Tuning a nanobody against a bS18 alanine acetyltransferase

A tryptophan on one of the target's strands is the landmark of this site, forming a hydrophobic patch with a tyrosine and a valine. The target is the [ribosomal protein bS18]-alanine N-acetyltransferase from Calditrichota, and the binder is a nanobody. All structures and binding changes here come from computation, not from bench measurements.

Target sequence: MSDRLTTRYMTVEDLDAVMEIERRVFIDPWSRKSYEFEIIENRYSLPLVLEYAGKIVGYAVVWQVYEEFHIASLAIAPEQQGRGWGKYLLETLLKLADNADYALLEVRPSNTRAIRMYEQFGFTRLGVRKRYYQNGEDALVMRKMLRKL

Starting nanobody: QVQLVETGGGLVQPGGSLRLSCTASGFGFGFSDMNWVRQAPGKGLEWLSGINLNGDSTSYADSVKGRFTISRDNAKNTLYLQMNSLQPDDTAVYFCARSFFFLENLDNLDDVYWGQGTQVTVSS

A model of the two together, with the target as the first chain:
Amino acid sequence: MSDRLTTRYMTVEDLDAVMEIERRVFIDPWSRKSYEFEIIENRYSLPLVLEYAGKIVGYAVVWQVYEEFHIASLAIAPEQQGRGWGKYLLETLLKLADNADYALLEVRPSNTRAIRMYEQFGFTRLGVRKRYYQNGEDALVMRKMLRKL
Amino acid sequence: QVQLVETGGGLVQPGGSLRLSCTASGFGFGFSDMNWVRQAPGKGLEWLSGINLNGDSTSYADSVKGRFTISRDNAKNTLYLQMNSLQPDDTAVYFCARSFFFLENLDNLDDVYWGQGTQVTVSS
Repeated sequence: MSDRLTTRYMTVEDLDAVMEIERRVFIDPWSRKSYEFEIIENRYSLPLVLEYAGKIVGYAVVWQVYEEFHIASLAIAPEQQGRGWGKYLLETLLKLADNADYALLEVRPSNTRAIRMYEQFGFTRLGVRKRYYQNGEDALVMRKMLRKL
Repeated sequence: QVQLVETGGGLVQPGGSLRLSCTASGFGFGFSDMNWVRQAPGKGLEWLSGINLNGDSTSYADSVKGRFTISRDNAKNTLYLQMNSLQPDDTAVYFCARSFFFLENLDNLDDVYWGQGTQVTVSS
């Protein structure tokens, strides 16, 4: 039996595992209630989990609103990092962007590894959202054009 | 398609107040940073203020700080600029603008969507 990466919609039952990763990965983690909102109420939201061997190893939240495919959150469990799974998840998300003109995200300027990965996928740096994070840190805004010509 | 419509301009005496509105359609207003920019007669563009998508972060140019207040109502897809203590050098066409970030430097305007503007005239 071969193990493989799969993605599926996030459910409320996933949130114990998601929150365990969230608190380890992010300085400024989203609350459980924020994730519940994304699953239950936000009609623009596409919350996904990444599974390997039946275990949640990563997740993402995307907002698809008119022309914009906004990657609002993307995380891989710390013990699973360095295996190319962040790239796999990002690639999978971008295949879902059928009707968007561009993908957009925010990232801490200090997160040079994530910025490099996004640049490898064709994201470019647009500018800075001032004091975007709770600790007052700016966010780098990055965009990938998705136009189908 | 993106549409931005400014209203609320007009003639006002020095020291007076006006409230500008900008109604948006054709894009995810609640997911966009918004800006106010003006152009005085015979002058270039001047960035005035920016507000992030949920309204909890704002920024102002020094020329208007303390007198102007930016706000937004995402349920109504409307951006506002409350202008107090108006003086003759505030006379300009005022534009709302959609961008990915605050336009403080007025650089890289290729991705900016503009309204048609509303005239504000401050004269005795």

Numbering runs sequentially along each chain rather than following an antibody scheme. Every mutation is in the nanobody and is made on the template, meaning the best design so far.

Design 1. D33E lengthens a CDR1 aspartate that lies against the target's R129 and forms a salt bridge with it. The mutation is expected to hurt. E33 cannot be placed reliably, but since the charge is unchanged, the pairing probably depends on side-chain length.

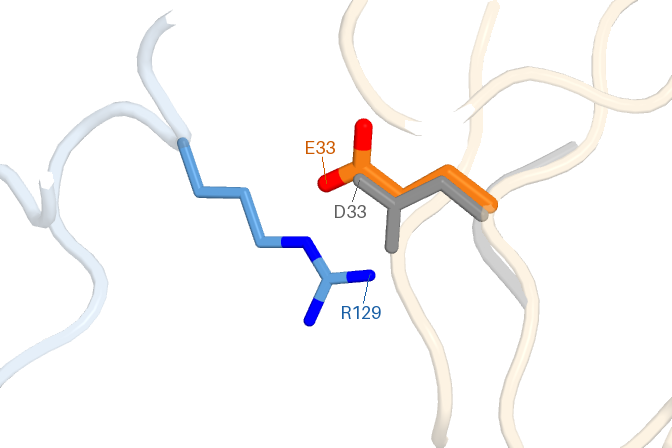
D33E beside the target's R129, with the old side chain in gray, the new one in orange and the target residue in blue. The close-ups each come from a single predicted structure, whose polar contacts are dashed; the description keeps to bonds found in a majority of the models.

Design 2. F31W enlarges the CDR1 ring that rests on the target's Y44, W63 and V65. This is expected to hurt, so F31 stays. No dependable pose emerges, though an indole may simply be too bulky for the patch.

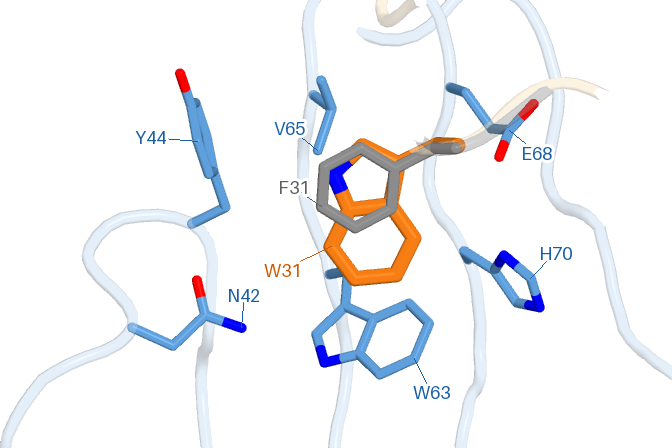
F31W laid onto the template's pose, near target residues Y44, W63 and V65.

Design 3. F27R/D33I changes two CDR1 residues: F27 grazes the target's Y66 and E67, while D33 pairs with its R129. Together they are expected to hurt badly. The new contacts are uncertain. Isoleucine cannot form the salt bridge, but either mutation could account for the loss.

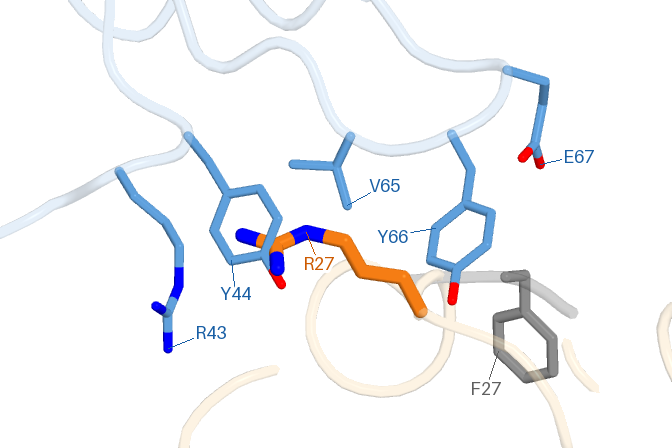
F27R laid onto the template's pose, with target residues including Y66 and E67.

Design 4. F31Y/F101L adds a hydroxyl to the ring on the target's W63 patch and shrinks a CDR3 residue that covers the target's L126 and G127. The pair is expected to hurt and yields no trustworthy pose. Burying a hydroxyl could be costly, although its effect cannot be separated from the leucine's.

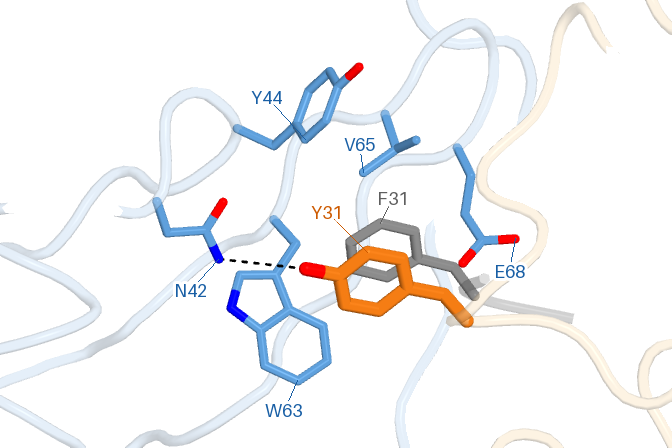
F31Y with target residues including Y44, W63 and V65.

Design 5. N52S shortens a CDR2 asparagine that has no lasting contact with the target. It is expected to hurt. The serine's placement is unclear, and the contacts offer no explanation.

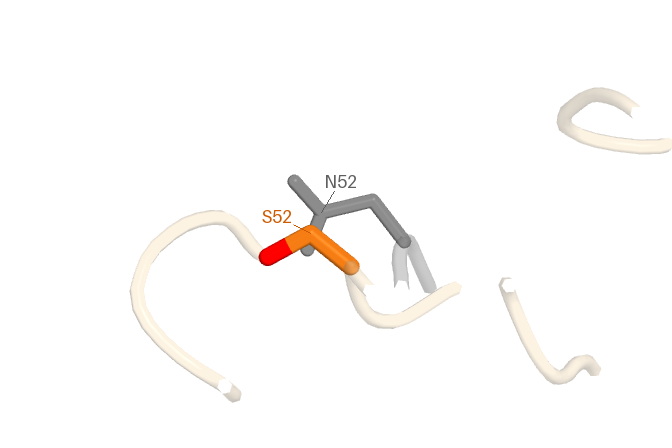
N52S, with no target residue near enough to draw.

Design 6. R98N replaces the CDR3 arginine that forms a salt bridge with the target's E67 and a hydrogen bond to its Y102. Expect this one to hurt a great deal. The modelled pose is unreliable, but a short, neutral amide presumably lacks both the charge and the reach for those partners.

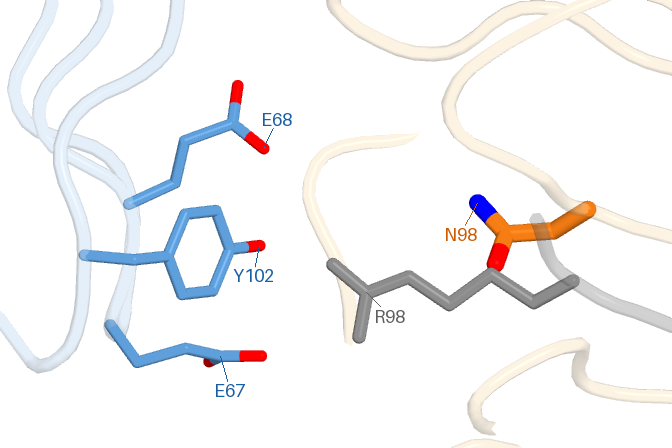
R98N with the target's E67, E68 and Y102.

Design 7. G28I/D33Y adds a side chain where CDR1 skims the target's V65 and Y66, and swaps the acid facing its R129 for a ring. The combination is expected to hurt. Neither new residue has a settled position; a lost salt bridge, a crowded loop or both could be responsible.

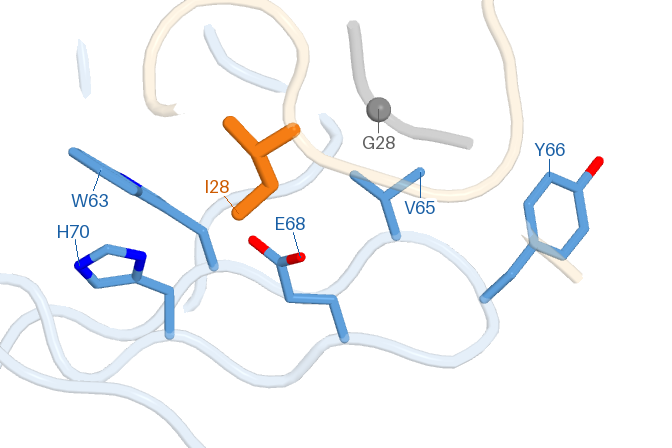
G28I among target residues including W63, V65 and Y66.

Design 8. F101G/N105S removes the ring lying on the target's L126 and G127 and trims a CDR3 asparagine with no stable partner. These mutations are expected to hurt. Lost hydrophobic packing is a plausible cause, but the geometry is unresolved and neither change is isolated.

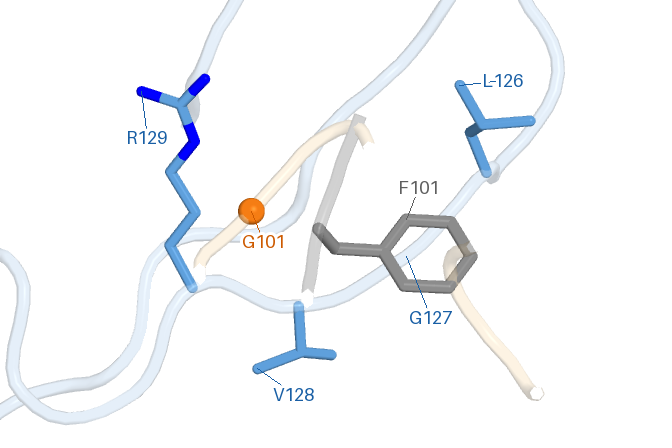
F101G alongside the target's L126, G127, V128 and R129.

Design 9. F27M puts a flexible hydrophobic chain in place of the ring that brushes the target's Y66 and E67. The swap is expected to hurt, and M27 finds no clear position. Such light contact hardly explains the result, so F27 may help shape CDR1.

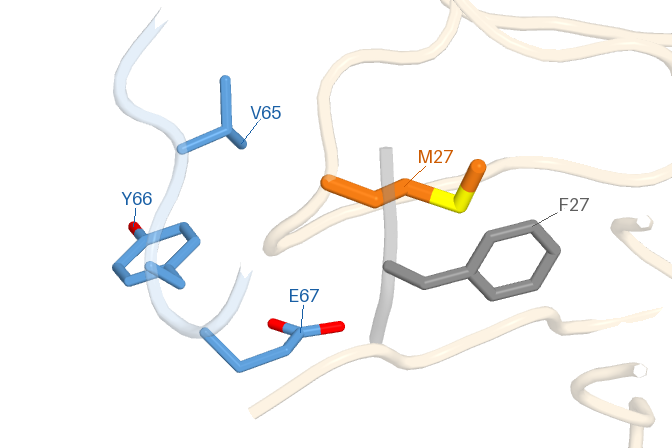
F27M near the target's V65, Y66 and E67.

Design 10. E104D shortens the CDR3 acid that pairs with the target's K130. Losing that methylene is expected to hurt. There is no firm pose to inspect, but aspartate may reach the lysine less easily.

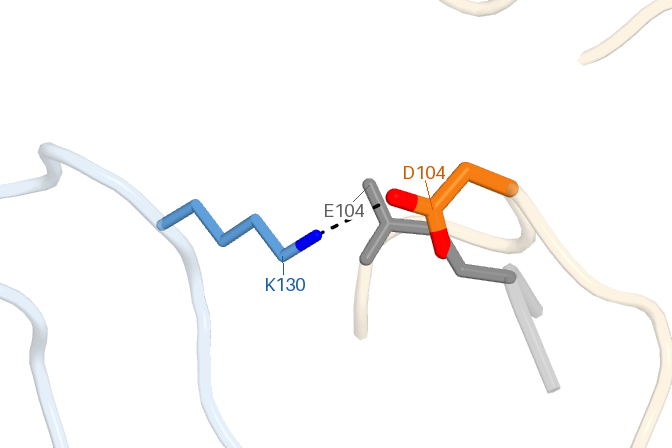
E104D and the target's K130.

Design 11. F27H brings a smaller, polar ring to the position that lightly meets the target's Y66 and E67. It is expected to hurt severely, and its contacts cannot be assigned. Taken with the methionine result, this suggests that the position needs a side chain both aromatic and hydrophobic. The template is still the starting nanobody.

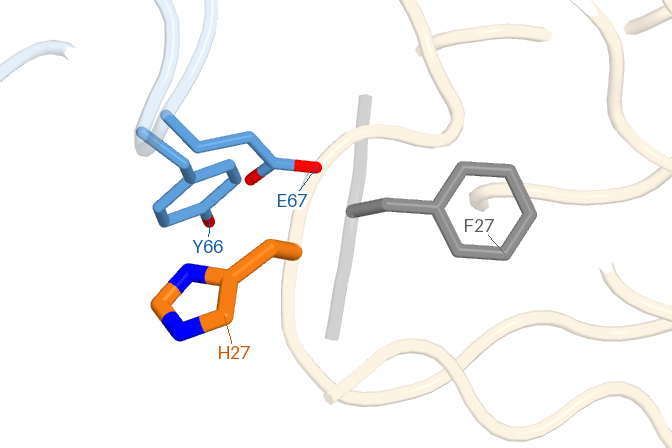
F27H next to the target's Y66 and E67.

Design 12. F102S replaces a CDR3 phenylalanine that makes no consistent target contact. This is expected to help greatly, and the design becomes the template. S102 forms a backbone-to-backbone hydrogen bond with the target's V128, makes further hydrogen bonds to the backbone of V128 and K130, and rests against K130. The binder's F101 also gains packing on V128, while its F100 loses a backbone hydrogen bond to the target's R129 and contact with R143. A small polar residue probably lets CDR3 settle along the strand's edge, outweighing those losses.

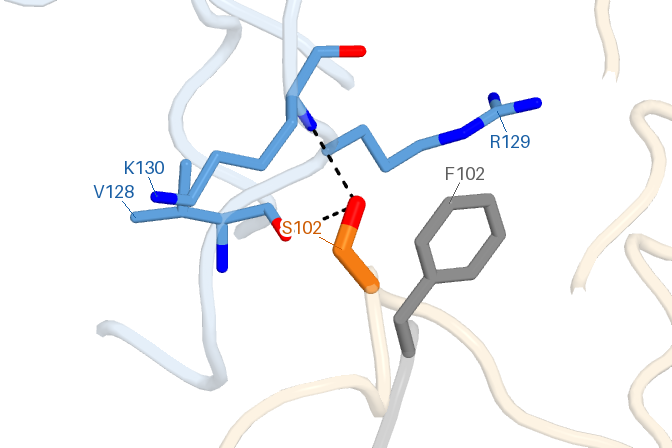
F102S with the target's V128, R129 and K130.

Design 13. R98T replaces an arginine that now bridges to the target's E67 and E68 and still hydrogen bonds to its Y102. The mutation is expected to hurt, so R98 is kept. T98 holds no persistent target contact, which suggests that, like asparagine, it is missing the necessary length and charge.

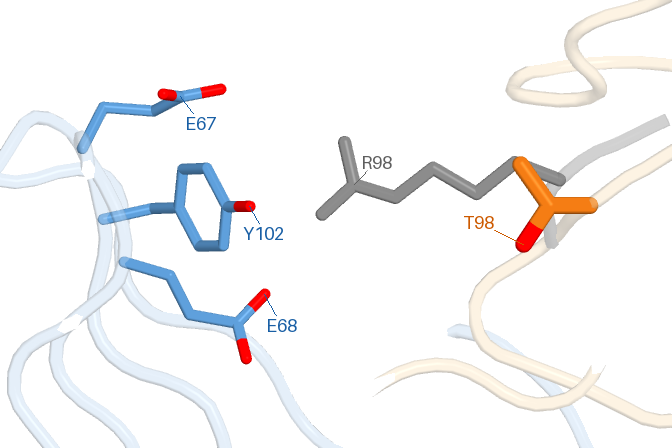
R98T with the target's E67, E68 and Y102.

Design 14. L53P/N105D alters a CDR2 leucine that just reaches the target's W63 and R129, along with the CDR3 asparagine that lacks a regular partner. The pair is expected to help, and both join the template. D105 forms a salt bridge with the target's K130, P53 only grazes its R129, and the binder's S102 gives up a hydrogen bond to the target's V128 while keeping the backbone pairing. The added charge pair is a likely contributor, but proline may also stiffen CDR2, so neither can take sole credit.

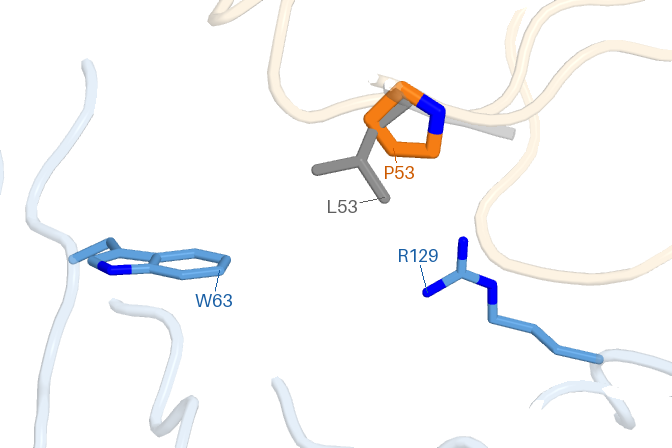
L53P near the target's W63 and R129.

Design 15. F101V puts a compact, branched side chain where the ring lies over the target's L126, G127 and V128. It is expected to help and is carried forward. V101 retains that packing and also reaches the target's V141. Valine favors extended backbones, which may suit the pairing next door at S102. Leucine and glycine were tried here only with other mutations and before F102S, so they are not clean comparisons.

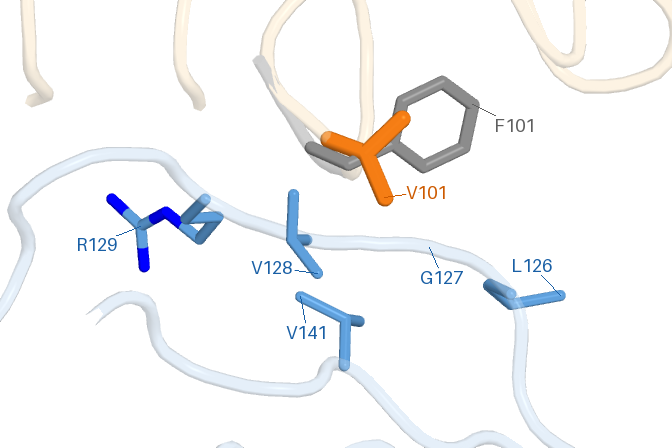
F101V with target residues including L126, G127, V128 and V141.

The best design overall carries L53P/F101V/F102S/N105D and is predicted to bind far better than the start, with a confidently modelled interface.

Final nanobody: QVQLVETGGGLVQPGGSLRLSCTASGFGFGFSDMNWVRQAPGKGLEWLSGINPNGDSTSYADSVKGRFTISRDNAKNTLYLQMNSLQPDDTAVYFCARSFVSLEDLDNLDDVYWGQGTQVTVSS

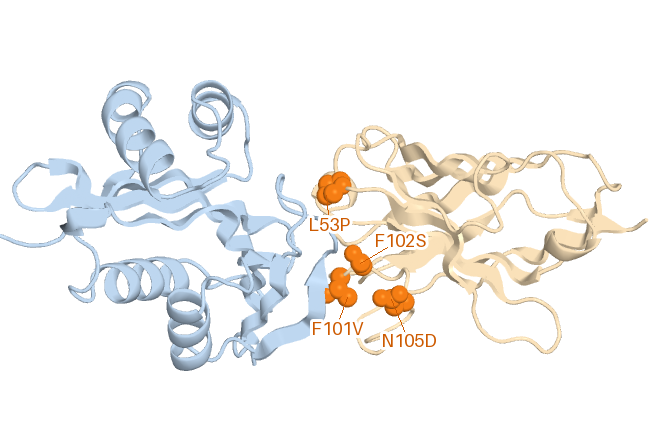
The final complex, with the target in pale blue, the binder in pale orange and the side chains that differ from the start as orange spheres.

The predictions favor a CDR3 that lies along the target's L126 to R129 strand, with a compact hydrophobic residue at binder position 101 and a small polar one at 102. Around these, the binder's F100 covers the target's Y102, L104 and L126, and its N108 hydrogen bonds to the L126 backbone. In CDR1, phenylalanine is preferred both at 31, on the target's W63 patch, and at 27, on the rim.

They also favor matched charges: the binder's D33 with the target's R129, its R98 with E67 and E68, its E104 with K130 and R131, its D105 with K130, and its D111 with R143. On this evidence, avoid changing acid length at 33 or 104, putting a short neutral residue at 98, enlarging the ring at 31, shortening N52 or leaving a bulky aromatic at 102.